Antibody Fv design against a viral tail protein

The target is a tail protein from a viral metagenome, possibly just one domain of it. The site is a patch of strands and neighboring loops.

Target sequence: MPIYASPLRSDVAYMIDDQPIVFHRYILITGDGVDTGNSWQWNASYKGRIDPLGQNVWFSQKNVLGETAKRVYTVLLPYTAVGLDTGDKMELYTIGGVSRGTFTVLYVDEYYDSSGSAWKVEANVERWQG

Starting Fv, heavy chain (HC) and light chain (LC): VH: QVQLVQSGAEVKKPGSSVKVSCKASGGSFNNYQIIWVRQAPGQGLEWMGRIIPLLNITNYAQKFQGRVTITADKSTTTAYMELSSLRSEDTAVYYCARSTLSRRKPGFADWGQGTLVTVSS VL: DIQMTQSPSTLSASVGDRVTITCRASQSISNYLAWYQQKPGKAPKLLIYKASNLQSGVPSRFSGSGSGTEFTLTISSLQPDDFATYYCQQTYQRLSTFGQGTKLEIK

Here is the predicted structure of the unmutated complex.
């Protein structure tokens, strides 16, 4: 362990380890991300945490065409996830290797301390139907 | 080609409120951020706030906190900016802009035509 | 808030001149700096994003450089269409800020 590890980074690691998930990040290398024919490349993997974004959001997103609602999730990732971006894909697994599905990154928030050191990445994601 | 079309010019009295609309057409709305920027006559650009319609996330500049409210209607692809307790120094052209949420291309590439709001007694 | 300071405030130049406008951030913003051009009565136009990336449709005579706290916009050979006001913007934080502007006038 680094002698001078940030206390904020330790707090994030503690919260992740309460309900850990393995995230495999993929970046689009060919295509526009919309149509078929896209090519994705693995970029990095993280241990992180995923939680639903409020229960009322789930039901309030019904649309005119049907009852299908897209649930948005909140993702907590370590500071090493700086660079995660909207449009990236993530494949999620339990620690034991059970798939939890593939998700698209919708929004990313990077957190820095007063010295300019990153300590946390948060993201909003939705399940990808590929 | 996305177009951002704003509501027309307004003349307001001090102490009142104004609500400017910004309709997006020909492009995506929900997965972008919509930003409001104003410019007083002869002055520079001033960032006011933004909304992410998909997530209903708003952020306001400290100067406008408590006086500005930014909202969006996803069904009409329209964002709104309401500024209350108007003063003469709020006379400005109010712009909306659209930006991707991706950090790969963070600038404001799409702008509305601007809405002149004049506050006078 | 991150303060953005441009210099000069006003710049006089002739067609064909090479001009440079500078922008300084009060703290490091990495390369998250954008440049805009604005003509009277018009909305700003994005020229450059992430310090040095030219926006689609912008003439190649425009270029940007810098990182950290010091940035420059360069116009290699000034054209009549380039007389306008230029703004820098930090895009590092979610709460963005603009420089005060540089007015480029014909000499």
């Amino acid at each position: 362990m680094p002698i001078y590890a940030s206390p904020l980074r330790s707090d994030v690691a503690y919260m992740i380890d309460d309900q850990p998930i393995v995230f495999h990040r993929y970046i689009l290398i060919t295509g526009d991300g919309v149509d078929t024919g896209n090519s994705w490349q693995w970029n990095a993997s993280y241990k992180g945490r995923i939680d639903p974004l409020g229960q009322n959001v789930w039901f309030s997103q019904k649309n005119v065409l049907g009852e299908t609602a897209k649930r948005v999730y909140t993702v907590l990732l370590p500071y090493t996830a700086v660079g995660l971006d909207t449009g990236d894909k993530m494949e999620l697994y339990t620690i034991g290797g059970v798939s939890r599905g593939t998700f698209t990154v919708l929004y990313v928030d990077e957190y820095y301390d007063s010295s300019g050191s990153a300590w946390k990445v948060e993201a909003n994601v939705e399940r990808w139907q590929g | 080609q996305v177009q951002l079309v704003q509501s027309g010019a307004e003349v307001k009295k001090p102490g009142s409120s104004v609500k400017v609309s910004c309709k997006a057409s020909g492009g995506s709305f929900n997965n972008y951020q919509i930003i409001w920027v104003r410019q007083a006559p002869g002055q520079g650009l001033e960032w006011m706030g933004r909304i992410i319609p998909l997530l209903n996330i708003t952020n306001y500049a400290q100067k406008f906190q408590g006086r500005v409210t930014i909202t969006a209607d996803k069904s009409t692809t329209t964002a709104y900016m309401e500024l209350s307790s108007l003063r003469s120094e709020d006379t400005a052209v109010y712009y909306c802009a659209r930006s991707t949420l991706s950090r790969r291309k963070p600038g404001f590439a799409d702008w509305g035509q601007g809405t002149l709001v004049t506050v006078s007694s | 808030d991150i303060q953005m300071t441009q210099s000069p405030s006003t710049l006089s130049a002739s067609v064909g001149d090479r001009v440079t406008i500078t922008c300084r951030a009060s703290q490091s913003i990495s390369n998250y700096l954008a440049w805009y051009q604005q003509k009277p009565g018009k909305a700003p136009k994005l020229l450059i994003y992430k310090a040095s990336n030219l926006q689609s449709g912008v003439p190649s005579r425009f270029s940007g450089s810098g990182s950290g706290t010091e940035f420059t916009l360069t116009i290699s050979s000034l054209q009549p269409d380039d007389f306008a006001t230029y703004y820098c913007q930090q895009t590092y934080q979610r709460l963005s800020t603009f420089g005060q502007g540089t007015k480029l006038e014909i000499k």

Numbering is sequential along each chain, and residues without an HC or LC label belong to the target. Initially, CDR-H2 lies against V72, L106, Y107 and N124, CDR-H3 meets D85, T86 and D88, and CDR-L3 reaches D109. All structures and effects come from comparing computed models, with nothing measured. Each round modifies the parent, meaning the best design so far.

1. HC S102 and R103 hydrogen-bond to D85, the latter through its backbone, while LC Y92 grazes Y112 and LC R94 salt-bridges D109. What is modeled here is HC S102N/R103K with LC Y92F/R94T, and it appears to impair binding severely. No reliable pose emerges. Losing the D109 salt bridge may contribute, but the replacements cannot be separated.

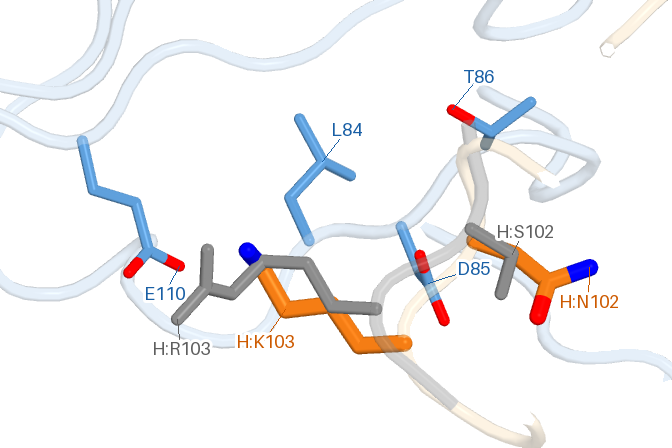
HC S102N/R103K near D85, T86 and E110, with old side chains gray, new ones orange and target residues blue. Here and below, any dashes link polar atoms that lie close in one sampled model; the description keeps to bonds found in a majority of the models.

2. Next is HC L101E/R104K with LC Y92I. HC L101 touches T86 and Y107, HC R104 salt-bridges D85 and D88, and LC Y92 skims Y112. Binding drops sharply, per model, and the Fv cannot be placed with confidence. Plausibly, glutamate is a poor substitute for leucine beside an aromatic ring and an already acidic loop.

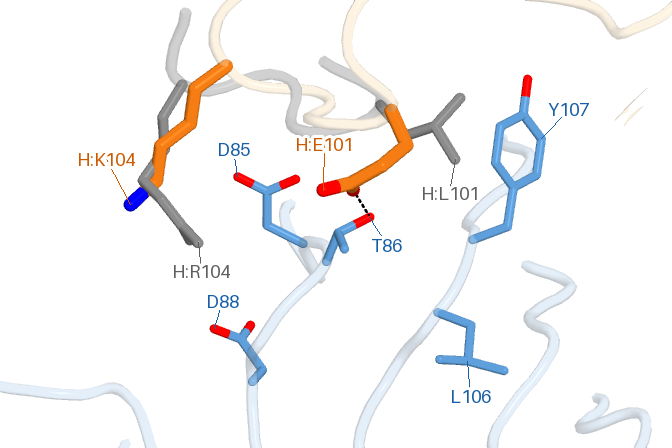
HC L101E/R104K near D85, T86, D88 and Y107.

3. This round combines HC L55F/I57Y/S102G/R104Y. In the parent, HC L55 contacts V72, Y107 and N124, HC I57 touches Y107, and HC S102 and R104 engage D85. Predicted binding trails the parent's by a wide margin, with no dependable pose. Adding several aromatic rings while loosening CDR-H3 with glycine may disrupt the fit.

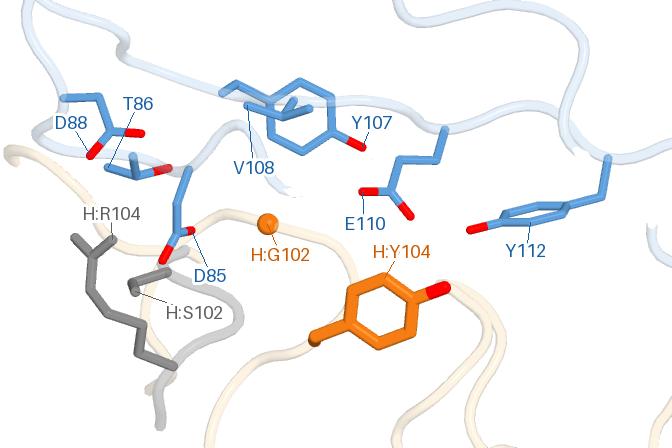
HC S102G/R104Y overlaid on the parent's pose, near D85, T86 and D88.

4. HC L54Y with LC Y92A replaces a leucine resting on L106 and a tyrosine at the edge of Y112. In the prediction, this binder outperforms the parent and is carried forward. HC Y54 keeps L106 and adds a hydrogen bond to E126, while LC A92 has no stable contact. The pose shifts, and HC I57 leaves Y107. Tyrosine probably helps by pairing a ring for packing with a hydroxyl for the carboxylate.

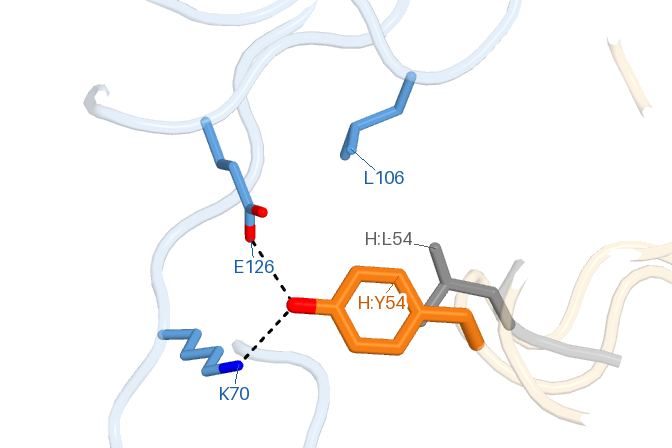
HC L54Y near K70, L106 and E126.

5. HC R103 now also lies against V108 and salt-bridges E110, LC Y32 brushes E110 and Y112, and HC N56 has no stable contact. Modeling HC N56L/R103Y with LC Y32R suggests much weaker binding. The pose is unresolved. Tyrosine cannot reproduce the E110 salt bridge, and an arginine supplied from CDR-L1 apparently does not rescue this combination.

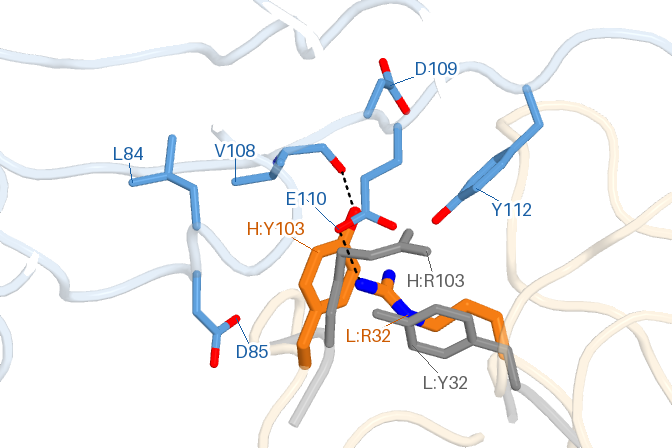
HC R103Y and LC Y32R near D85, V108, E110 and Y112.

6. HC L55F/L101M with LC Y32H alters the contacts with V72 and N124, with T86 and Y107, and with E110 and Y112, respectively. Modeled binding falls steeply, leaving no trustworthy pose. Both HC replacements stay hydrophobic, so shape may matter here, although the LC histidine could also be responsible.

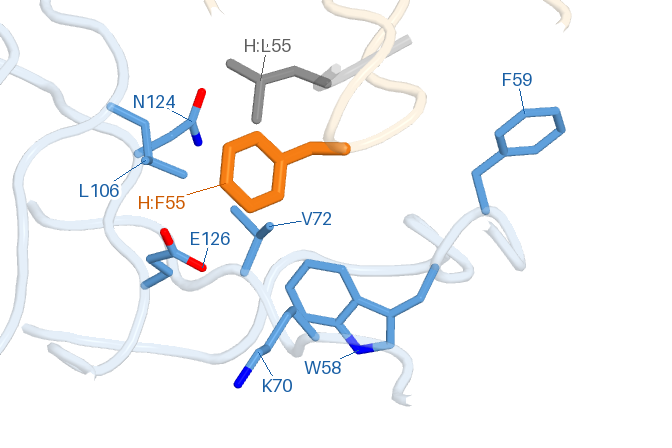
HC L55F near W58, V72, L106 and N124.

7. Here we have HC L101I/R103F with LC S28I. HC L101 touches T86 and Y107, HC R103 spans D85, V108 and E110, and LC S28 just reaches G116. The variant's predicted binding lags far behind the parent's, and its placement is uncertain. Phenylalanine removes the charge facing E110, and β-branched isoleucine might strain CDR-H3.

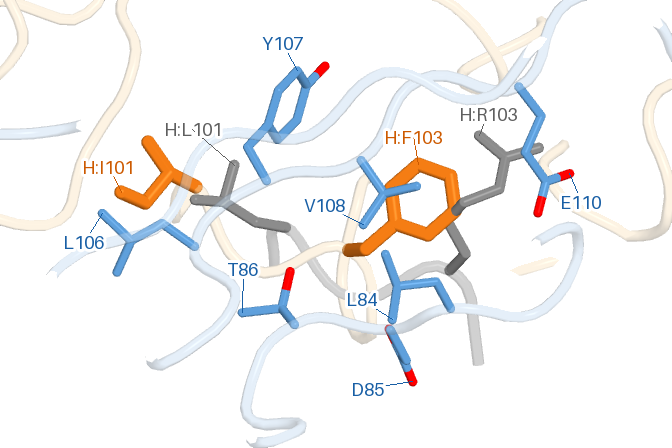
HC L101I/R103F near D85, T86, Y107 and E110.

8. In HC N30S/Y54L with LC S30V/T91H, only HC Y54 starts with stable contacts, to L106 and E126. The model puts this binder ahead of the parent, which it replaces. HC L54 merely grazes L106, and HC S30 and LC H91 make no lasting contact, but LC V30 settles against Y112 and G116. In the shifted pose, LC Q27 and S28 engage S114, and HC R103 hydrogen-bonds to the V108 backbone. These gains seem to outweigh losing E126.

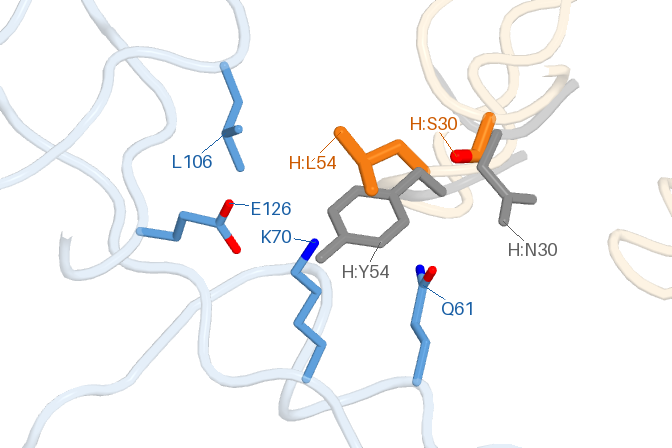
HC N30S/Y54L near Q61, K70, L106 and E126.

9. HC I52 rests on Y107, HC R103 engages D85, V108 and E110, and LC S28 bonds backbone to backbone with S114 while touching S115. HC I52M/R103N with LC S28A appears in the model to weaken binding greatly. HC M52 retains Y107, but HC N103 keeps only the backbone bond to D85, and LC A28 hardly reaches its target loop. Short, neutral asparagine probably costs the reach and charge needed for E110.

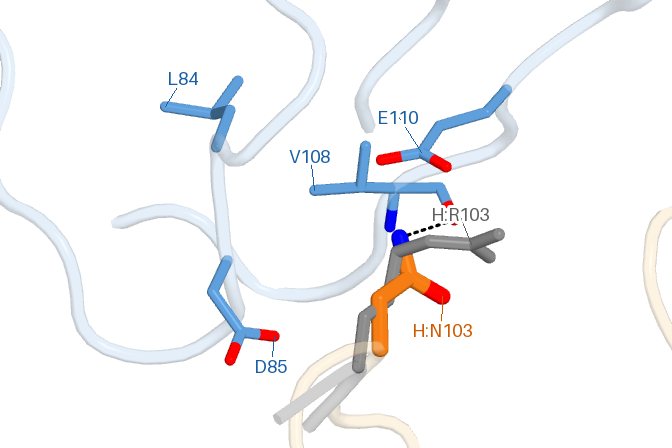
HC R103N near D85, V108 and E110.

10. HC S102Y/R103G replaces the serine bonded to D85 and the arginine reaching V108 and E110. Binding drops heavily, per model, without a convincing pose. Glycine offers E110 nothing, and tyrosine may be awkward beside the D85 loop.

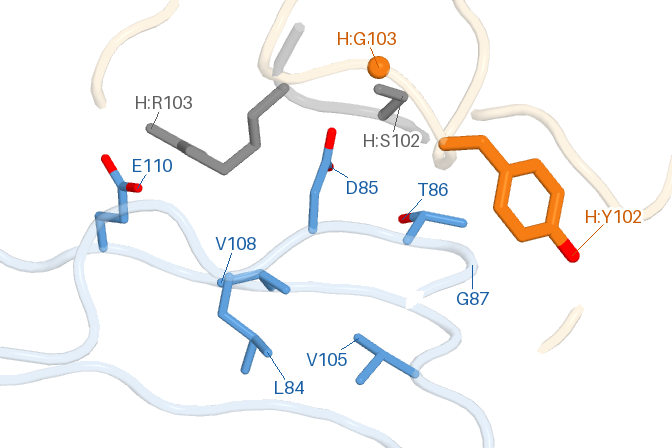
HC S102Y/R103G overlaid on the parent's pose, near D85, T86, V108 and E110.

11. HC I52M/N56L/L101H comes with LC Q27N. HC I52 and L101 both touch Y107, HC N56 now touches W58, and LC Q27 touches S114. Predicted binding falls far short of the parent's, and no pose is well supported. Changing both aliphatic partners of Y107 at once is one possible cause.

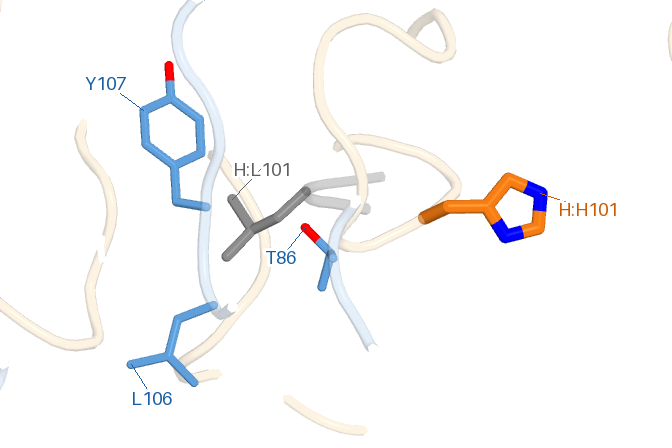
HC L101H overlaid on the parent's pose, near T86, L106 and Y107.

12. HC L54T/S102Q changes a marginal L106 contact and a hydrogen bond to D85. This binder is predicted to underperform the parent badly. HC T54 loses contact, while HC Q102 bonds to the T86 backbone instead. The pose moves: HC L101 gains packing with T86, but the V108 hydrogen bond and the LC packing against S114 and S115 disappear. A local change may thus be pulling the other chain out of position.

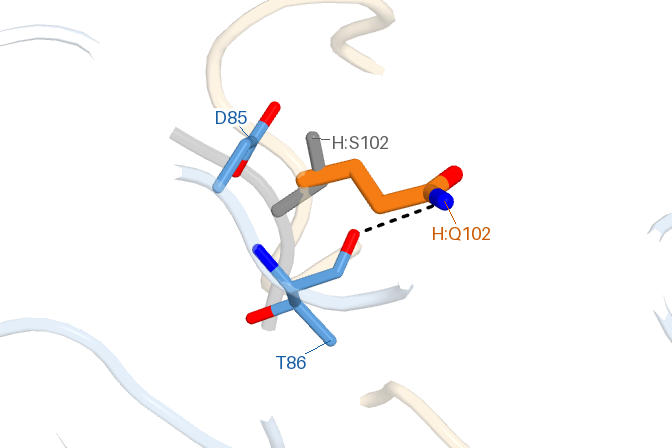
HC S102Q near D85 and T86.

13. HC L54 skims L106, LC A92 skims E110, and LC H91 has no stable partner. Modeling HC L54Y with LC H91D/A92L points to stronger binding, and this becomes the parent. HC Y54 restores L106 packing and the E126 hydrogen bond, LC L92 meets Y112, and LC D91 stays out of contact. LC Q93 gains a hydrogen bond to D109, while HC R103 loses its bond to V108. Having HC Y54 and LC V30 together likely supports both ends of the site.

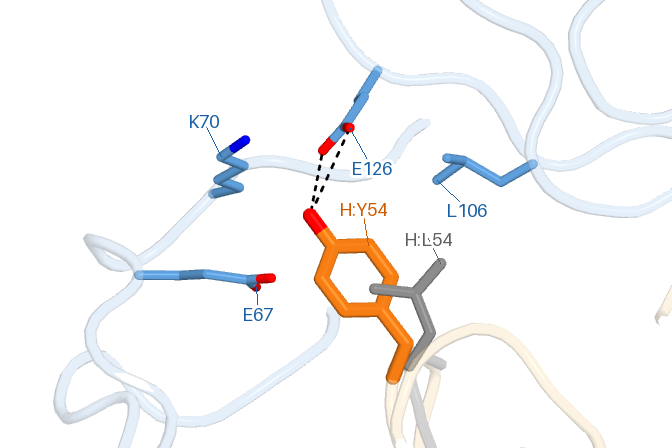
HC L54Y near K70, L106 and E126.

14. HC S102M/R104S with LC S28D replaces the serine bonded to D85, the arginine bridging D85 and D88, and the serine against S114 and S115. Binding holds about steady, per model, so the parent stays. HC M102 leans on D85, HC S104 hydrogen-bonds to it, and LC D28 keeps its contacts and adds G116. LC V30 loses G116, and LC Q93 loses D109. The HC R104 salt bridges look dispensable here, perhaps because removing that arginine also relieves repulsion from R25.

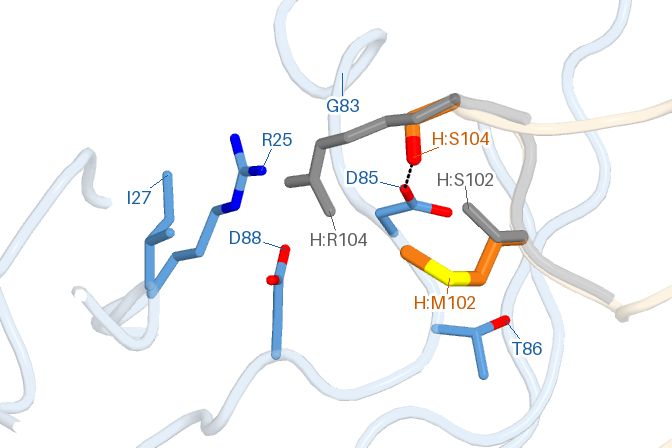
HC S102M/R104S near R25, D85, T86 and D88.

The best design overall comes from round 13 and carries HC N30S/L54Y with LC S30V/T91D/Y92L. Its predicted binding is far better than the starting Fv's, with moderate confidence in the interface.

Final sequence: VH: QVQLVQSGAEVKKPGSSVKVSCKASGGSFSNYQIIWVRQAPGQGLEWMGRIIPYLNITNYAQKFQGRVTITADKSTTTAYMELSSLRSEDTAVYYCARSTLSRRKPGFADWGQGTLVTVSS VL: DIQMTQSPSTLSASVGDRVTITCRASQSIVNYLAWYQQKPGKAPKLLIYKASNLQSGVPSRFSGSGSGTEFTLTISSLQPDDFATYYCQQDLQRLSTFGQGTKLEIK

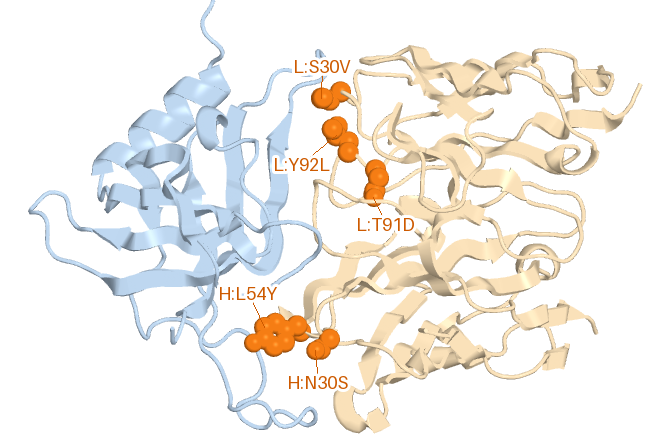
The final complex, with the target pale blue, the binder pale orange and side chains that differ from the start as orange spheres.

The predictions favor a binder that combines hydrophobic packing with well-placed partners for the target's acidic residues. They favor aliphatic HC I52, L55 and L101 around Y107, a long cationic HC R103 across V108 to E110, and backbone hydrogen bonds from CDR-H3 to D85 and T86. Tyrosine at HC 54 suits L106 and E126, though it is not essential. On the other side, they favor hydrophobic LC V30 and L92 against Y112, a backbone bond from LC 28 to S114, and polar LC Y32, Q93 and R94 facing E110 and D109.

Avoid replacing HC L101 or R103, and be wary of phenylalanine at HC 55. Every such variant is predicted to bind far worse, although none changes that position alone. HC 102 and 104 have some latitude, but the only tolerated combination seen is methionine and serine, alongside LC D28.